The target is the GST C-terminal domain of glutathione S-transferase omega-like 2 from Saccharomyces cerevisiae.

Target sequence: PAQLKTQIDDFNSWVYDSINNGVYKTGFAEKAEVYESEVNNVFEHLDKVEKILSDKYSKLKAKYGEEDRQKILGEFFTVGDQLTEADIRLYTTVIRFDPVYVQHFKCNFTSIRAGYPFIHLWVRNLYWNYDAFRYTTDFDHIKLHYTRSHTRI

Starting minibinder: MSEKDKDKEKEKKKKLEKKILLELKEVQKEKFHNNQEFMEELMEEKLARYGPDKHEEIKKEFQEAMEIEKKFHDRIMEAIEKELKKLNQ

In silico complex, binder last:
Amino acid sequence: PAQLKTQIDDFNSWVYDSINNGVYKTGFAEKAEVYESEVNNVFEHLDKVEKILSDKYSKLKAKYGEEDRQKILGEFFTVGDQLTEADIRLYTTVIRFDPVYVQHFKCNFTSIRAGYPFIHLWVRNLYWNYDAFRYTTDFDHIKLHYTRSHTRI
Amino acid sequence: MSEKDKDKEKEKKKKLEKKILLELKEVQKEKFHNNQEFMEELMEEKLARYGPDKHEEIKKEFQEAMEIEKKFHDRIMEAIEKELKKLNQ
């Protein structure tokens, strides 16, 4: 629907600028003030995603009751109540965040696992419940490619 | 649940999984393209700030980073194609 398309496009725009590109701007920053500006911007926008998901979880819990977790997670997505390209685009950065961007790009104020419980729940919901995400994500390969990386920054 | 209903639900799941894989494929292509363009821009900015004695080192640094991202990209695309092939059997 046209209404969801606009919401998806808006969400994708700032995710692209501030999260997907933000981790590279942080990792390749050569001056301390640029690094600080870019890493703050990454985490400010992760905070924004966390707020969106936290609010959605609260509404779904009110709708279905706390013990009906399957129904809650069945609508637990970034835009609307179904899986959209907004989730797909964000997933590609979030799934790499803890194993790659925290350690190798110095996006290190916190990790998704430690600091973003609703983003963490959201990404696990996608990973474990969809073969398309599960079988195209290879954690060993992700870590292997970045383990020998110099900090070129 | 009847066998007819189980077959219908299995077919619906296959269609959803195929849709996700196709969208992942397009997203990954776009992400890789934009990432390569962005890294080239960052390299040019750094080259402009340093004299010629640093340029070879700077170019090598970015070429190595872009190669790492290309290897990761190629592996993801291979995994997507493998999963699409399974669904088309």

All structures and outcomes here are computed predictions, not measurements, and real binding may differ.

## Variant 1: E83A

The first swap, E83A, trims a glutamate on binder helix 2 that rests against target Y135. Computed binding is essentially unchanged, and the starting sequence remains the working design. Alanine only grazes target T136, which suggests that the glutamate's contact contributes little.

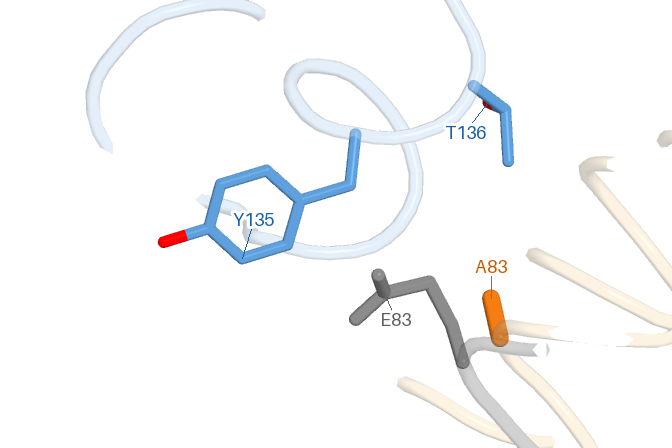
E83A, with the old side chain in gray, the new one in orange and target Y135 and T136 in blue. Throughout, dashed lines are the polar contacts of just the one model drawn; some don't hold up in repeat predictions, and the text doesn't count them.

## Variant 2: L21M, L42M, E69A

On helix 1, L21M and L42M replace leucines touching target A132 and F28, respectively. On helix 2, E69A removes a glutamate that hydrogen-bonds to target Y24 and forms a salt bridge with target R96.

Together they are predicted to impair binding and are dropped. Both methionines keep the old partners, and M21 adds target T136, but A69 merely brushes target H145. The lost polar bonds are a plausible cause, though this variant cannot separate the swaps.

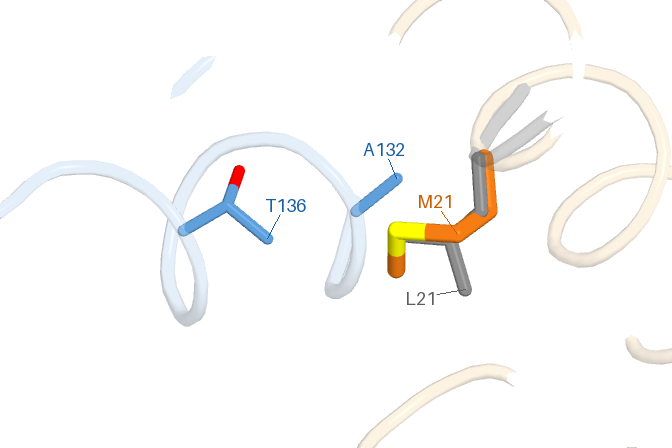
L21M beside target A132 and T136.

## Variant 3: F72Y

F72Y adds a hydroxyl to a helix 2 ring lying against target R96. This variant is expected to be a stronger binder and becomes the working design. Tyrosine keeps that contact and also reaches target I142. It shows no new hydrogen bond, so the gain may come from fuller packing by a ring whose polar tip suits charged surroundings.

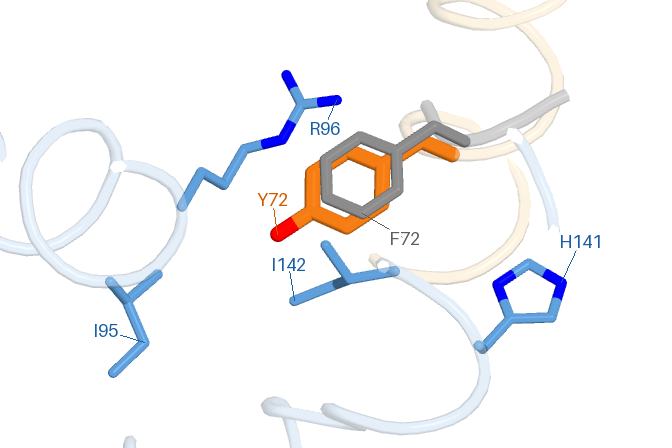
F72Y among target I95, R96, H141 and I142.

## Variant 4: K13V, E69A, K71S

K13V replaces a helix 1 lysine that hydrogen-bonds to the backbone of target N129. On helix 2, E69A removes the bonds to target Y24, R96 and Y146, while K71S shortens a lysine touching target H145.

Computed binding goes down sharply, and the swaps are discarded. Neither V13 nor S71 holds a lasting contact, and A69 only skims target H145. Binder K31 also loses its hydrogen bonds to target T92. The loss of several polar anchors probably adds up.

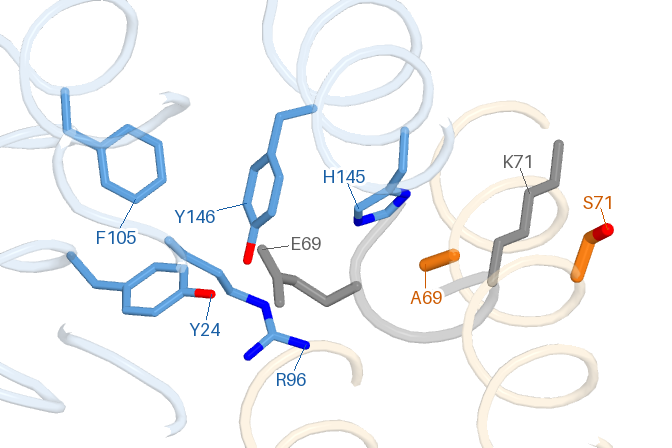
E69A and K71S with target Y24, R96, F105, H145 and Y146.

## Variant 5: V27L

V27L enlarges a helix 1 valine nestled against target I88 and R89. The result is expected to be a much weaker binder, so valine stays. Leucine still meets target I88 but trades R89 for E85. Both side chains are hydrophobic, so shape is the likely problem: the longer one seems to fit poorly and ends up beside an acid.

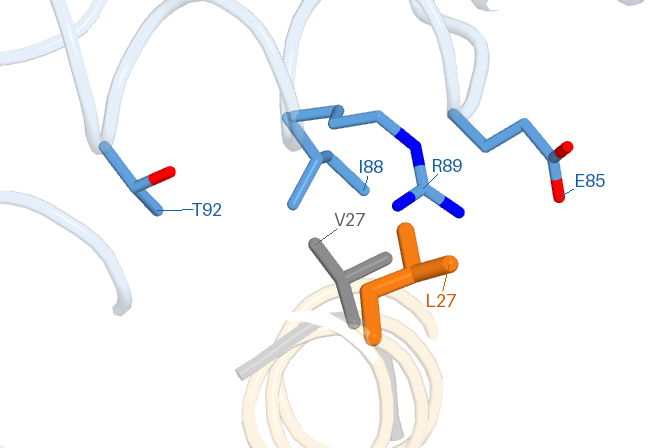
V27L near target E85, I88, R89 and T92.

## Variant 6: I80E

I80E puts a charge where a helix 2 isoleucine meets target T136. The swap is predicted to impair binding and is not kept. Glutamate touches the same threonine, so the contacts alone do not explain the decline. Partly burying a carboxylate without a compensating charge may be the cost.

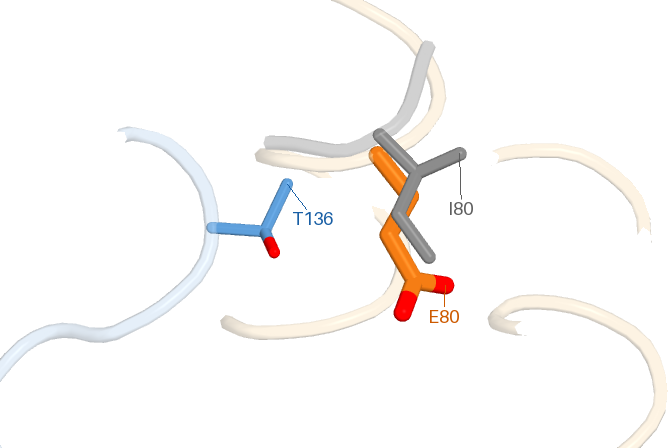
I80E next to target T136.

## Variant 7: L21F, F38Y, A79G

L21F enlarges the leucine on target A132, and F38Y alters a helix 1 ring touching target N21, Y24 and K25. A79G removes a helix 2 methyl group that meets target T136.

Computed binding goes down, leaving the working design as it is. F21 spreads onto target Y135 and T136, but Y38 loses target N21, G79 just brushes target F139, and binder E69 loses its hydrogen bond to target Y24. Glycine may also loosen the helix, though no single swap can be blamed.

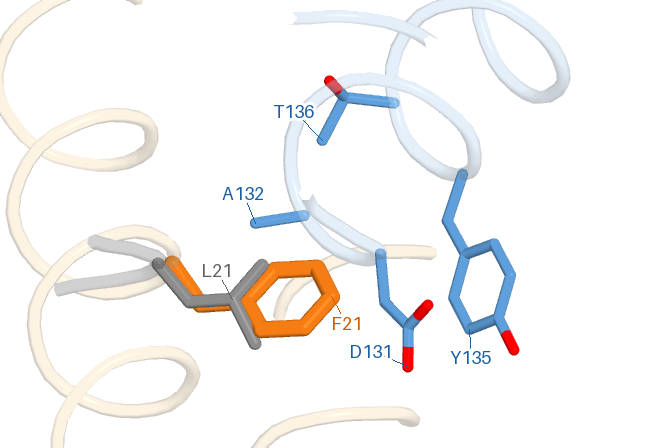
L21F with target D131, A132, Y135 and T136.

## Variant 8: Y72K

Y72K exchanges the ring against target R96 and I142 for a flexible, positive side chain. It is predicted to impair binding severely, and tyrosine is retained. Lysine keeps only the contact with target R96, and binder E69 loses its salt bridge to that arginine. A ring can lie flat against arginine, whereas lysine probably repels it and disturbs the neighboring ion pair.

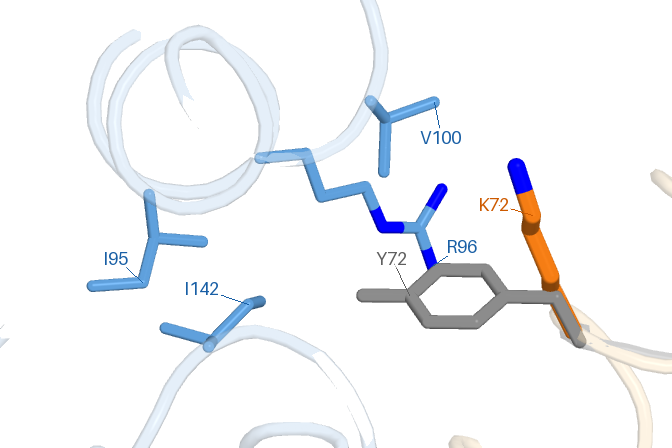
Y72K among target I95, R96, V100 and I142.

## Variant 9: E69A

E69A now comes alone, removing the hydrogen bonds to target Y24 and Y146 and the salt bridge to target R96. The variant is expected to be a weaker binder and is set aside.

The binder shifts on the target, with alanine only glancing off target H145 and S149. Binder E23 gains a salt bridge to target R89 but approaches the like-charged target E85, and binder K31 again loses its bonds to target T92. E69 thus appears to help position both helices.

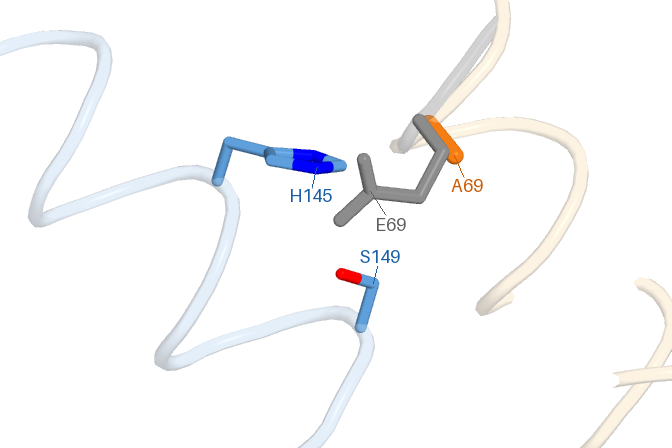
E69A near target H145 and S149, with the old binder laid onto the new pose.

## Variant 10: E83D

E83D keeps the charge but shortens the side chain resting on target Y135. Computed binding goes down, so the swap is dropped. Aspartate makes only faint contact with target D131, Y135 and T136. Since alanine is tolerated here, lost packing is an unlikely explanation; the shorter acid may hold its charge unfavorably near target D131.

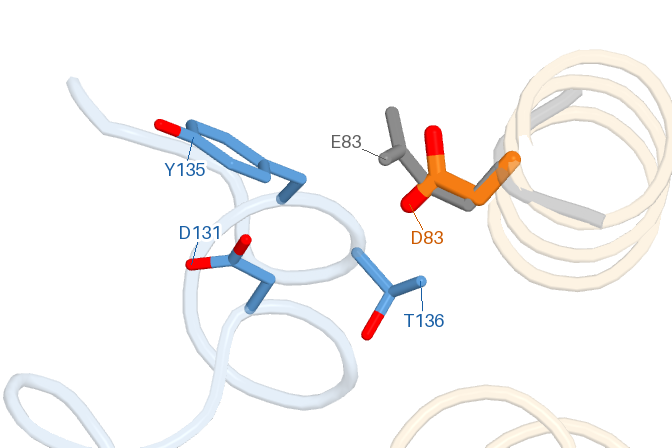
E83D beside target D131, Y135 and T136.

## Variant 11: E61R

E61R reverses the charge of a helix 2 residue touching target R152. Predicted binding stays about level, and the working design keeps glutamate. Arginine lightly brushes target G27, F28, E30, R152 and I153, suggesting a peripheral position where charge matters little.

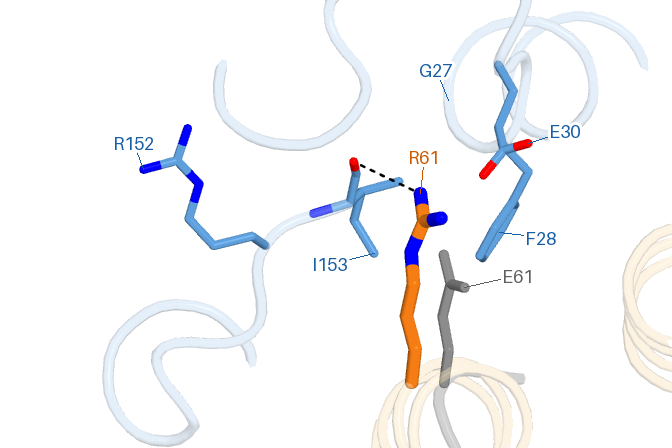
E61R with target G27, F28, E30, R152 and I153.

## Variant 12: E57M

E57M replaces a helix 2 glutamate that forms a salt bridge with target R152. Computed binding hardly moves, and the swap is not carried forward. Methionine finds no lasting partner. The bridge is probably worth little, as is common for ion pairs exposed to water.

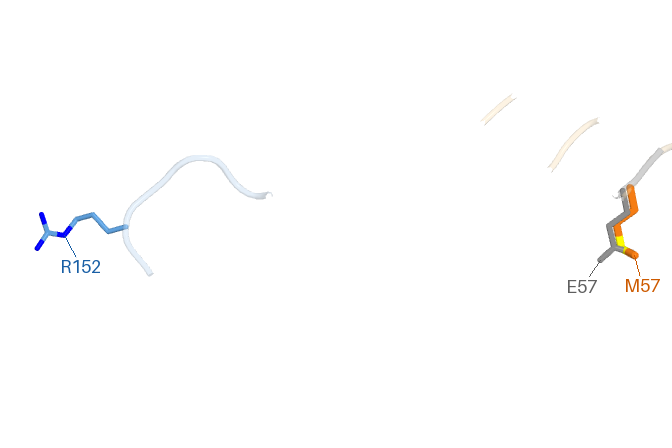
E57M and target R152.

## Variant 13: E83I

E83I puts a branched hydrophobic residue in place of the glutamate on target Y135. This is predicted to impair binding and is discarded. Isoleucine keeps that contact, and binder L24 gains one with target T136, so the contacts offer no clear explanation. Branching close to the backbone may fit this helical site poorly.

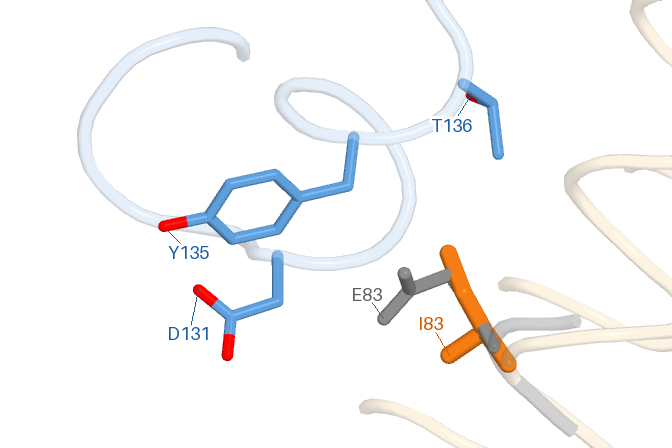
E83I near target D131, Y135 and T136.

## Variant 14: F38L, K60A, E83L

F38L replaces the ring on target N21, Y24 and K25. K60A trims a helix 2 lysine with no lasting target contact, and E83L replaces the glutamate on target Y135.

Computed binding goes up, and all three swaps enter the working design. L38 keeps target N21 and Y24 but leaves K25, A60 stays out of contact, and L83 settles against target D131. Leucine and alanine both favor helices, which may help alongside the altered packing, but the gain cannot be assigned to any one swap.

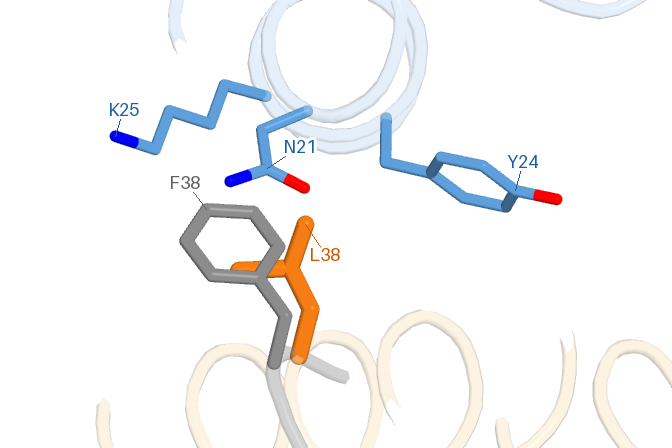
F38L beside target N21, Y24 and K25.

## Variant 15: E61R

E61R returns in the new working design, where the glutamate has no steady partner. Computed binding is again about the same, and the swap is left out. Arginine now leans on target F28, and binder E64 and I68 gain contacts, while binder K46 loses its salt bridge to target E30. These changes may offset one another.

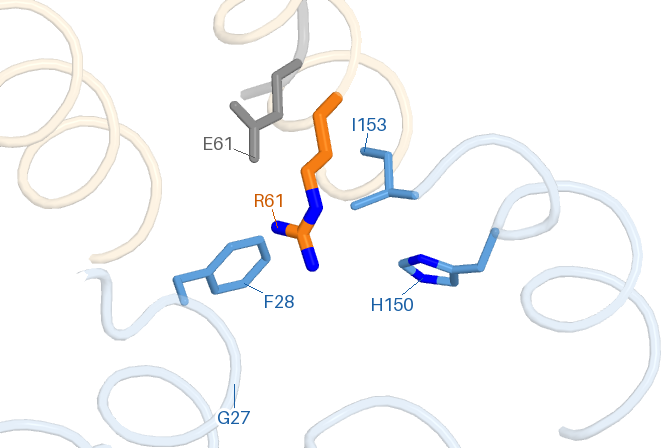
E61R with target G27, F28, H150 and I153.

## What this target wants

The best design overall is variant 14, which carries F38L, K60A, F72Y and E83L and is expected to be a much stronger binder than the start. Its interface is predicted with confidence.

Final sequence: MSEKDKDKEKEKKKKLEKKILLELKEVQKEKFHNNQELMEELMEEKLARYGPDKHEEIKAEFQEAMEIEKKYHDRIMEAIEKLLKKLNQ

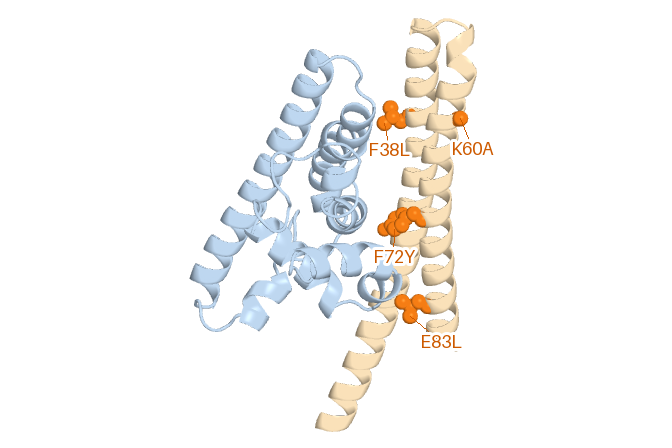
The final complex, with the target in pale blue, the binder in pale orange and side chains that differ from the start as orange spheres.

The predictions favor hydrophobic packing held in register by polar anchors. On binder helix 1, I20, L24 and a compact V27 gather around target I88, while L38, M39 and L42 cover the patch at target Y24 and F28. Binder K31 hydrogen-bonds to target T92 and T93. Of these positions, only 27 is tested alone.

On helix 2, the predictions favor glutamate at 69 to link target Y24 and R96, an aromatic ring at 72, preferably tyrosine, and a nonpolar residue at 80 against target T136. Positions 57 and 61 appear tolerant. Position 83 accepts glutamate, alanine or, with its accompanying swaps, leucine.

The changes to avoid, by these predictions, are leucine at binder position 27, loss of the acid at 69, lysine at 72, an acid at 80, and aspartate or isoleucine at 83.